# Designing a nanobody against FlbT

The target is the flagellar biosynthesis repressor FlbT from an unclassified Devosia.

Target sequence: MTLRITLKPREQIYIGSARVSVDSESQTRINIDGELPVVREKDYLAADKAITTARKLYLVLQRAYLNNDFDSLSDEYFRLVGMMISTQPAAHTYITAINGKLAEQKLYAALREARTLVQFDEGLVSSGEEAPQWEGF

Starting nanobody, numbered sequentially along the chain: QVQLQESGGGLVQAGGSLRLSCAASGTDVSDYPMGWYRQAPGKQREWVAGIFPDGSALYADFVKGRFTISRDNAKNTVFLQMNSLKPEDTAVYYCNRLDGSEGPSESPWGKGTQVTVSS

Computed backbone of the complex, before any changes:
């Protein structure tokens, strides 16, 4: 399958373990043929910015997706879910959505659900409301 | 204080079934994620399955389709139904509550229950 991406000037993308940057002041189009995981710059969370439990959950799922390996990260995932539930019980709805995608082995979709959890935790969306357009970390 | 006690292990022939139990006291099994783990001699402990407060379940790739995690809130007990057992499933099985504390604050692992699958 070919993924067609329009990159903003100086934008980075992450493909598996590789970081790819546009060395141009102009918009660039690329085609990606393959099955490798891709994360756009606005969706990429750097480890030093993962200071909340919700962001740490996102980071774990980002690593699982980019490495195509959830099982090796499962202990950390369960620990962070436990922390999230004990400090923010209303987060259970978002956790259920993430777990649904994980059970289907859809790691990218699980990561997208975790983005909504971060938005909720940061006060950008109320429980039961549609999430606003995502603008990045 | 949280106490977890594993039971239901034993010796079974390949292709057989066992049902493991994890009886809890000092906690409600529905309040936090609960997990089953296993450790064979000379190997690291590995995750097998987890059940979340909402009842949803996740499984490691190597056991999906053969094992089912469940719980009975009235008995305050978590179960692992193990079907189509193979010799490589031979291990000590442990349950644990994942309460979200960072560092070494988790409840200690119990003694586990031995599962031995003969060919």

All structures and binding effects described here come from computation; none has been measured.

## CDR2 and CDR3 against the target's helices

The first variant is Ser56Gly/Leu58Phe, both in the binder's CDR2. Ser56 only brushes the target's Asn99, while Leu58 packs against the target's Phe70, Phe78, Leu102 and Ala103. Here is what the pair is predicted to do: it lowers affinity sharply. No reliable bound structure emerges, so there are no new contacts to inspect. A phenyl ring may fit poorly where leucine sits, or glycine may loosen the loop, and this variant cannot separate the two.

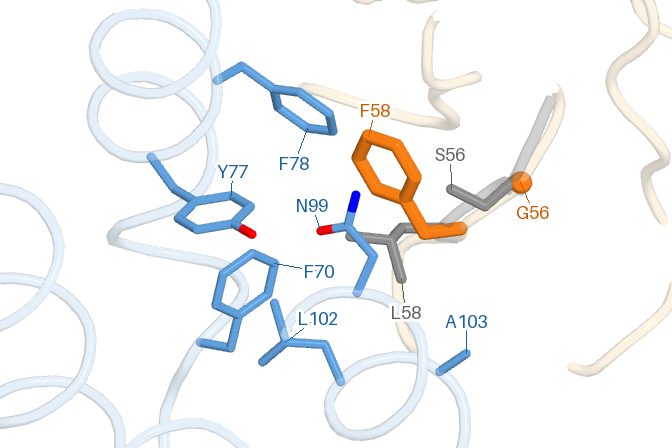
Ser56Gly/Leu58Phe laid onto the earlier pose near target Phe70, Phe78, Leu102 and Ala103, with old side chains gray, new ones orange and target residues blue. Dashes in these pictures mark polar contacts in a single prediction; the discussion ignores those that don't recur across predictions.

Asp99Met/Gly100Trp changes CDR3 of the starting design. The binder's Asp99 grazes the target's Gly82, Met83 and Ser86, and its Gly100 grazes Arg79, Gly82 and Met83. The double substitution greatly reduces predicted affinity, and the model finds no convincing complex. Both new side chains could in principle bury hydrophobic surface, but that helps only if the loop can position them. Either could be responsible.

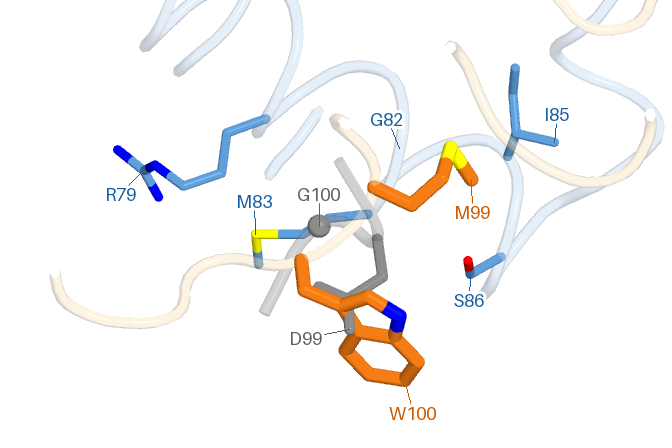
Asp99Met/Gly100Trp with target Arg79, Gly82, Met83 and Ser86.

Leu58Gln/Gly100Ser puts polar side chains at two of these binder positions: Leu58, in its hydrophobic patch, and Gly100, lightly touching the target's helix. The variant is predicted to leave the binder much less able to bind, with no dependable pose. Glutamine would bring an amide among nonpolar side chains with little to hydrogen-bond to, a plausible cost, although the serine may contribute too.

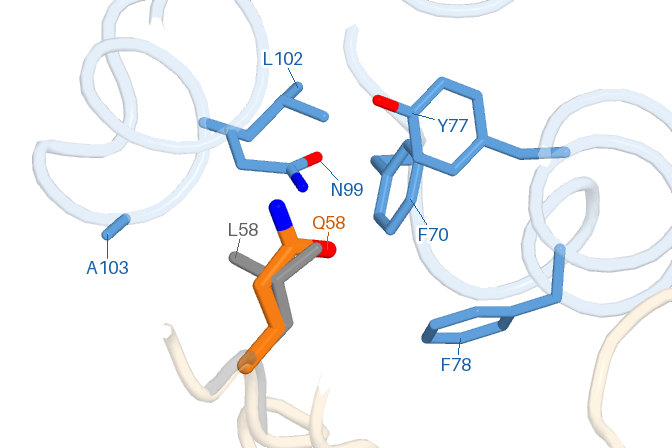
Leu58Gln laid onto the earlier pose among target Phe70, Phe78, Leu102 and Ala103.

Leu58Gln/Glu102Gly pairs the same change in the hydrophobic patch with removal of a CDR3 glutamate that just reaches the target's Arg79 and Met83. By prediction, this variant binds far less strongly, and its placement is again uncertain. Two large losses now share Leu58Gln, which casts suspicion on the glutamine without isolating it.

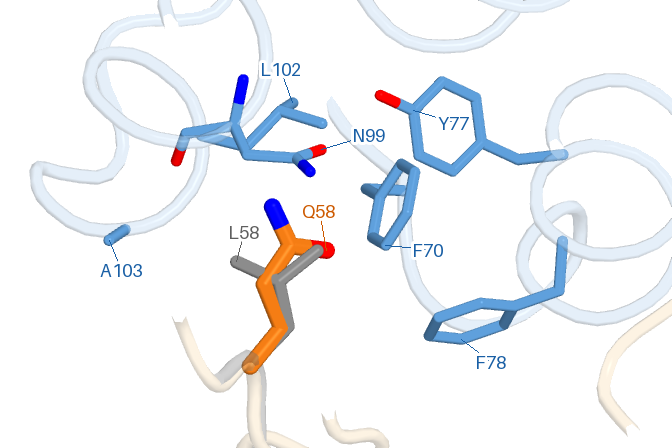
Leu58Gln from this variant, overlaid on the earlier pose near target Phe70, Phe78, Leu102 and Ala103.

## The edge around the target's Arg79 and Met83

Asp99Ser/Glu102Tyr replaces two acidic CDR3 residues of the starting design, both in marginal contact with the target around Met83. The computed verdict is an impaired binder, though less severely than before. No trustworthy pose results. Losing negative charge near the target's Arg79 might matter, but neither acid forms a salt bridge in the starting model, so the contacts offer little explanation.

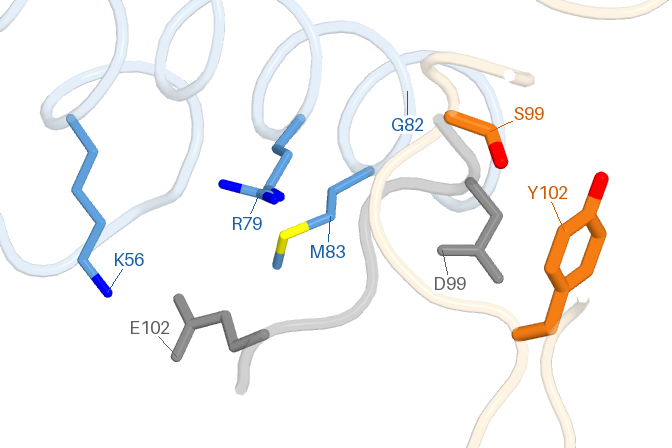
Asp99Ser/Glu102Tyr with target Lys56, Arg79, Gly82 and Met83.

Gly100Ser now comes alone, at the binder position that skims the target's Arg79, Gly82 and Met83. Relative to the best design so far, still the starting one, it is predicted to disfavor complex formation, and the pose is unresolved. Such faint contacts do not say why. The loss is smaller than with Leu58Gln/Gly100Ser, suggesting that the glutamine adds a penalty of its own.

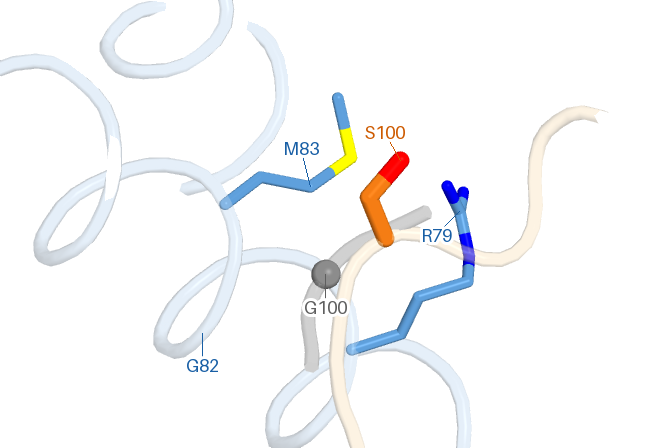
Gly100Ser beside target Arg79, Gly82 and Met83.

## The surface around the target's Phe78

Pro33Ala/Ser101Pro removes a proline from CDR1 and adds one to CDR3. The binder's Pro33 packs against the target's Phe78, Val81 and Gly82, whereas Ser101 hardly reaches Arg79. Here is what the changes do in the model: they raise affinity substantially, making this the best design so far.

Neither new residue holds a steady target contact. Elsewhere, the binder's Asp99 now packs on the target's Gly82, while Phe52 loses its packing on the target's Tyr77 and Pro53 loses Ile85. The contacts therefore do not account for the gain. Proline restricts the backbone and may steady CDR3, or the smaller alanine may let the binder settle differently. Both changes are carried forward.

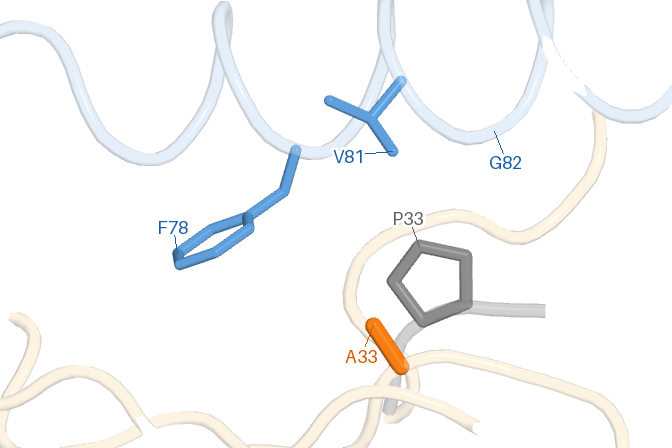
Pro33Ala with target Phe78, Val81 and Gly82.

Phe52Leu/Pro101Glu is built on this new design. The binder's Phe52, in CDR2, rests against the target's Phe78 and Asn99, while Pro101 has no lasting contact. These substitutions reduce modelled affinity steeply and leave no credible complex. One removes an aromatic ring from the interface and the other releases a backbone restraint, so either could be at fault.

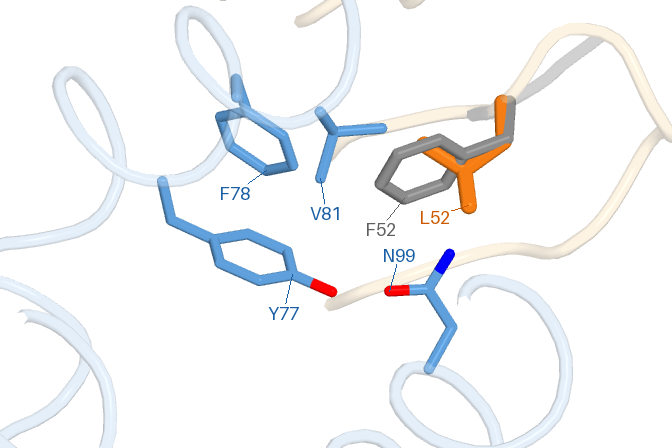
Phe52Leu laid onto the earlier pose near target Tyr77, Phe78, Val81 and Asn99.

Phe52Ser changes only that ring, which lies against the target's Phe78 and Asn99. The variant is expected to leave the binder far less able to bind, and the model cannot place it reliably. Serine is small and polar, so it probably leaves the ring's packing surface unfilled.

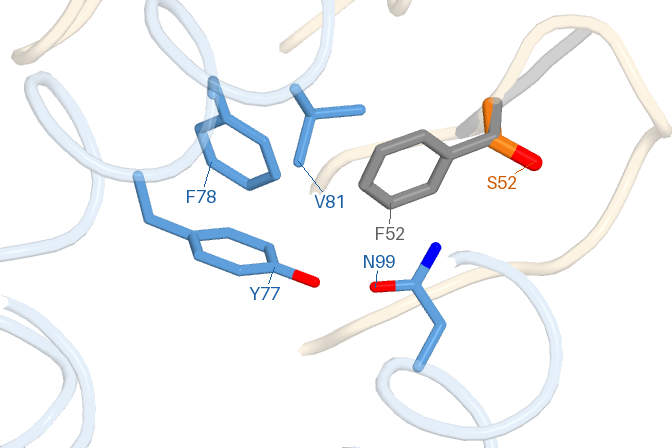
Phe52Ser overlaid on the earlier pose near target Tyr77, Phe78, Val81 and Asn99.

Phe52Leu on its own keeps a sizeable hydrophobic side chain facing the target's Phe78 and Asn99. The prediction is that it binds much less strongly, again without a settled pose. Hydrophobicity alone seems insufficient here: branched leucine cannot reproduce the broad, flat face of phenylalanine. This change is also enough to explain the loss with Phe52Leu/Pro101Glu, leaving the glutamate's effect unknown.

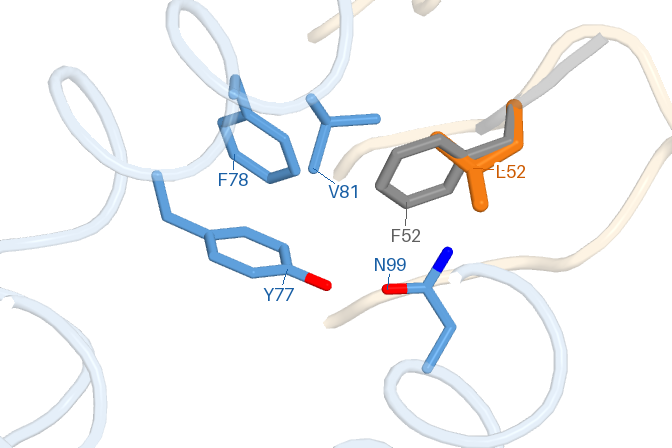
The single change Phe52Leu laid onto the earlier pose near target Tyr77, Phe78, Val81 and Asn99.

Leu58Ala shortens the CDR2 side chain that, in the best design so far, packs on the target's Phe78, Leu102 and Ala103. The predicted verdict is a severely impaired binder, with no well-defined complex. Because this change stands alone, it shows that the position matters. A methyl group presumably cannot span the patch that leucine covers.

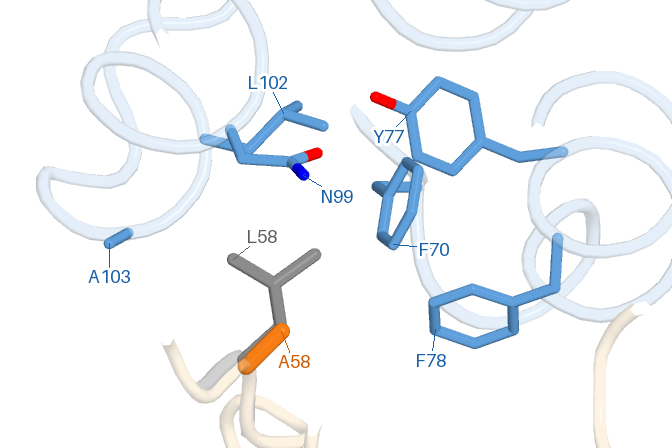
Leu58Ala overlaid on the earlier pose near target Phe70, Phe78, Leu102 and Ala103.

Phe52His/Leu98Asn alters two binder residues that both pack on the target's Phe78, one from CDR2 and one from CDR3. Relative to the best design so far, the pair strongly disfavors complex formation in the model, and no secure pose appears. Histidine keeps a ring and asparagine roughly keeps leucine's shape, but both are more polar, which likely suits a phenyl neighbor poorly. Their shares of the loss are unknown.

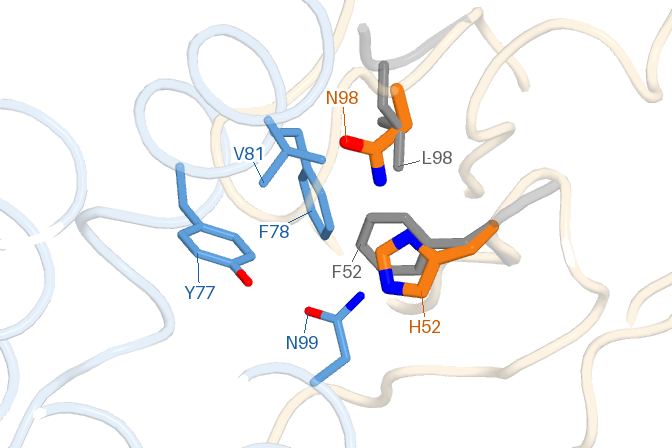
Phe52His/Leu98Asn laid onto the earlier pose near target Tyr77, Phe78, Val81 and Asn99.

Leu58Phe/Asp99Asn enlarges the binder's leucine against the target's Phe78, Leu102 and Ala103, and neutralizes the aspartate that packs on Gly82. The computed effect is to lower affinity greatly, with no convincing pose. Leu58Phe has now appeared in two large losses, though never alone. Together with the alanine and glutamine results, this suggests a site that selects for leucine's size and shape as well as its nonpolar character.

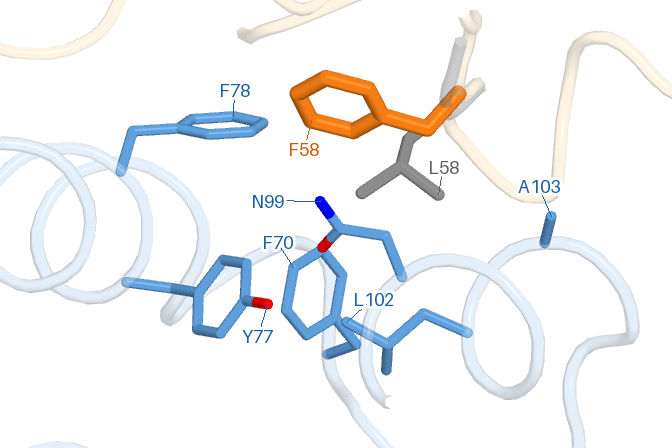
Leu58Phe overlaid on the earlier pose near target Phe70, Phe78, Leu102 and Ala103.

## The contact with the target's Thr96

Asp54His/Asp99Ser replaces two binder aspartates. Asp54, in CDR2, hydrogen-bonds to the target's Thr96, and Asp99 packs on Gly82. The substitutions markedly reduce predicted affinity, and the bound arrangement becomes uncertain. A carboxylate is a good acceptor for a threonine hydroxyl, and histidine may not reproduce that geometry. However, Asp99Ser also featured in an earlier loss, so histidine cannot take all the blame.

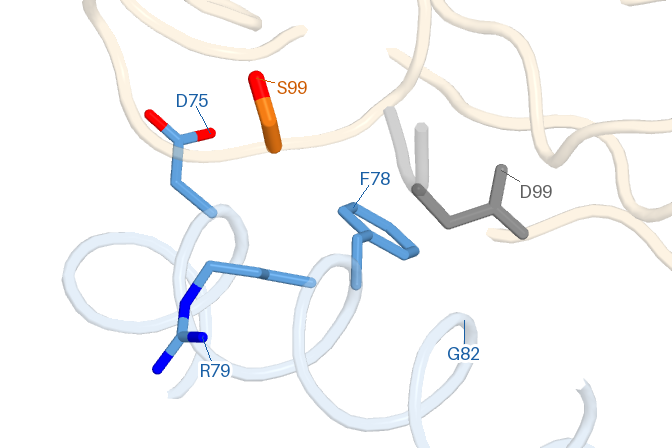
Asp99Ser with target Asp75, Phe78, Arg79 and Gly82.

Asp54Asn/Leu98Tyr swaps the binder's hydrogen-bond partner for Thr96 for its neutral amide, and enlarges the leucine lying on the target's Phe78. The variant is predicted to be much less able to bind, and no reliable structure results. Asparagine may accept the bond more weakly, or tyrosine may crowd the packing around Phe78. The design carrying Pro33Ala/Ser101Pro stays in place.

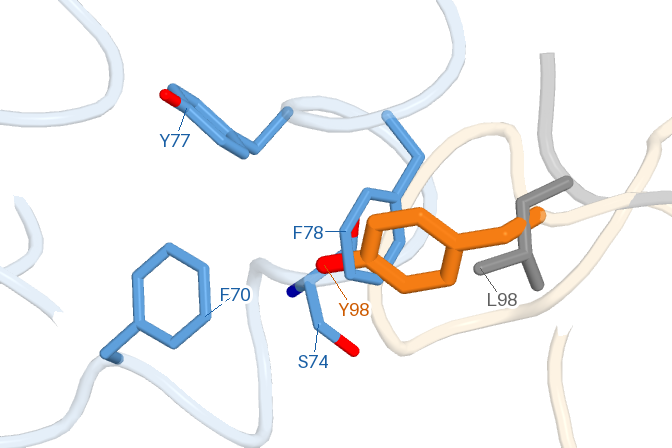
Leu98Tyr laid onto the earlier pose near target Phe70, Ser74, Tyr77 and Phe78.

## The rim of the interface

Ala57Met lengthens a CDR2 side chain that only brushes the target's Ala103. This variant is predicted to bind more strongly and becomes the best design so far. Met57 still does no more than brush Ala103, but its neighbor Leu58 gains packing on the target's Asn99 and loses it on Phe78. The benefit may come from a small repositioning of CDR2, although the contacts do not establish this.

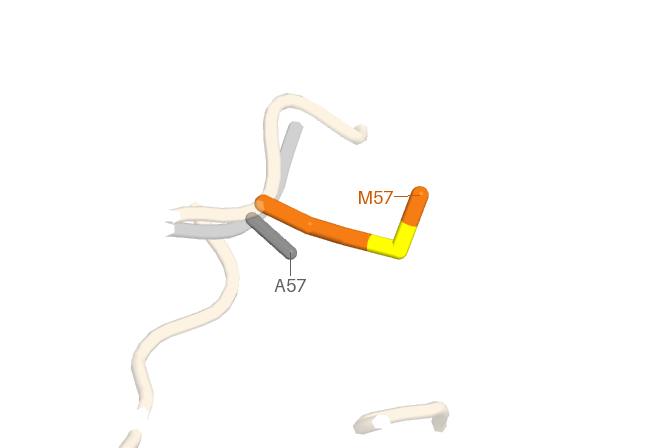
Ala57Met, with no target residue close enough to be drawn.

Asp28Thr/Gly100Ile is added to the design carrying Met57. The binder's Asp28, in CDR1, has no steady target contact, and Gly100 merely grazes the target's Arg79. The computed verdict is an improved binder, and both changes are kept.

Thr28 likewise makes no steady contact and Ile100 still only grazes Arg79, but the binder's Pro101 now packs on the target's Gly82 and Met83. Branched isoleucine may shape CDR3 so that the proline meets the helix, though a contribution from Thr28 cannot be excluded. Position 100 evidently need not be glycine. The earlier serine and tryptophan variants lacked Pro101, so their losses may reflect the surrounding loop as well as the side chain.

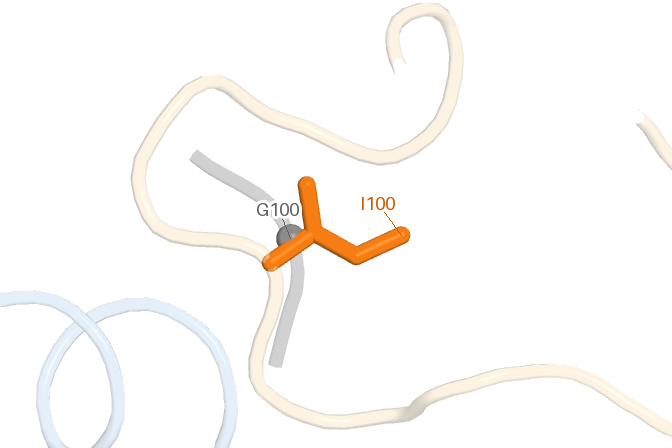
Gly100Ile, with no target residue near enough to be shown.

## The whole interface

The best design overall carries Asp28Thr/Pro33Ala/Ala57Met/Gly100Ile/Ser101Pro. It is predicted to bind far better than the starting nanobody, and its interface is modelled with confidence.

Final sequence: QVQLQESGGGLVQAGGSLRLSCAASGTTVSDYAMGWYRQAPGKQREWVAGIFPDGSMLYADFVKGRFTISRDNAKNTVFLQMNSLKPEDTAVYYCNRLDIPEGPSESPWGKGTQVTVSS

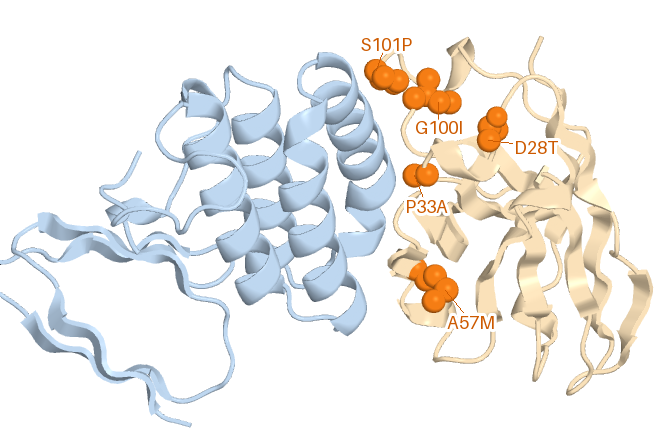
The final complex, with the target pale blue, the binder pale orange and the side chains that differ from the start as orange spheres.

The predictions favor a binder that surrounds the target's Phe78 with nonpolar side chains: framework Trp47, which also packs on the target's Phe70 and Ser74, together with Phe52 and Leu98. Beside them, the binder's Leu58 covers the target's Leu102 and Ala103. Single changes give the firmest support to phenylalanine at 52 and leucine at 58, while Leu98 is only ever changed in pairs.

Hydrogen bonds flank this core, from the binder's Tyr37 to the target's Asp75, from Asp54 to Thr96, and, through a backbone bond, from Asp61 to Asp71. That last pair also brings like charges close together. Trp47, Tyr37 and Asp61 are never varied, so their importance is inferred from structure alone. In CDR3, the predictions favor Ile100 followed by Pro101, which packs on the target's Gly82 and Met83 and makes a backbone hydrogen bond to Arg79.

On this evidence, avoid shrinking the binder's Phe52 or Leu58, and be wary of polar or bulkier replacements at 58 and 98. Every variant that replaces the binder's Asp54 or Asp99 also fares worse, though always with a second change. The predictions favor preserving the central packing and adjusting the loop residues around it, where gains can come without the new side chain making a firm contact itself.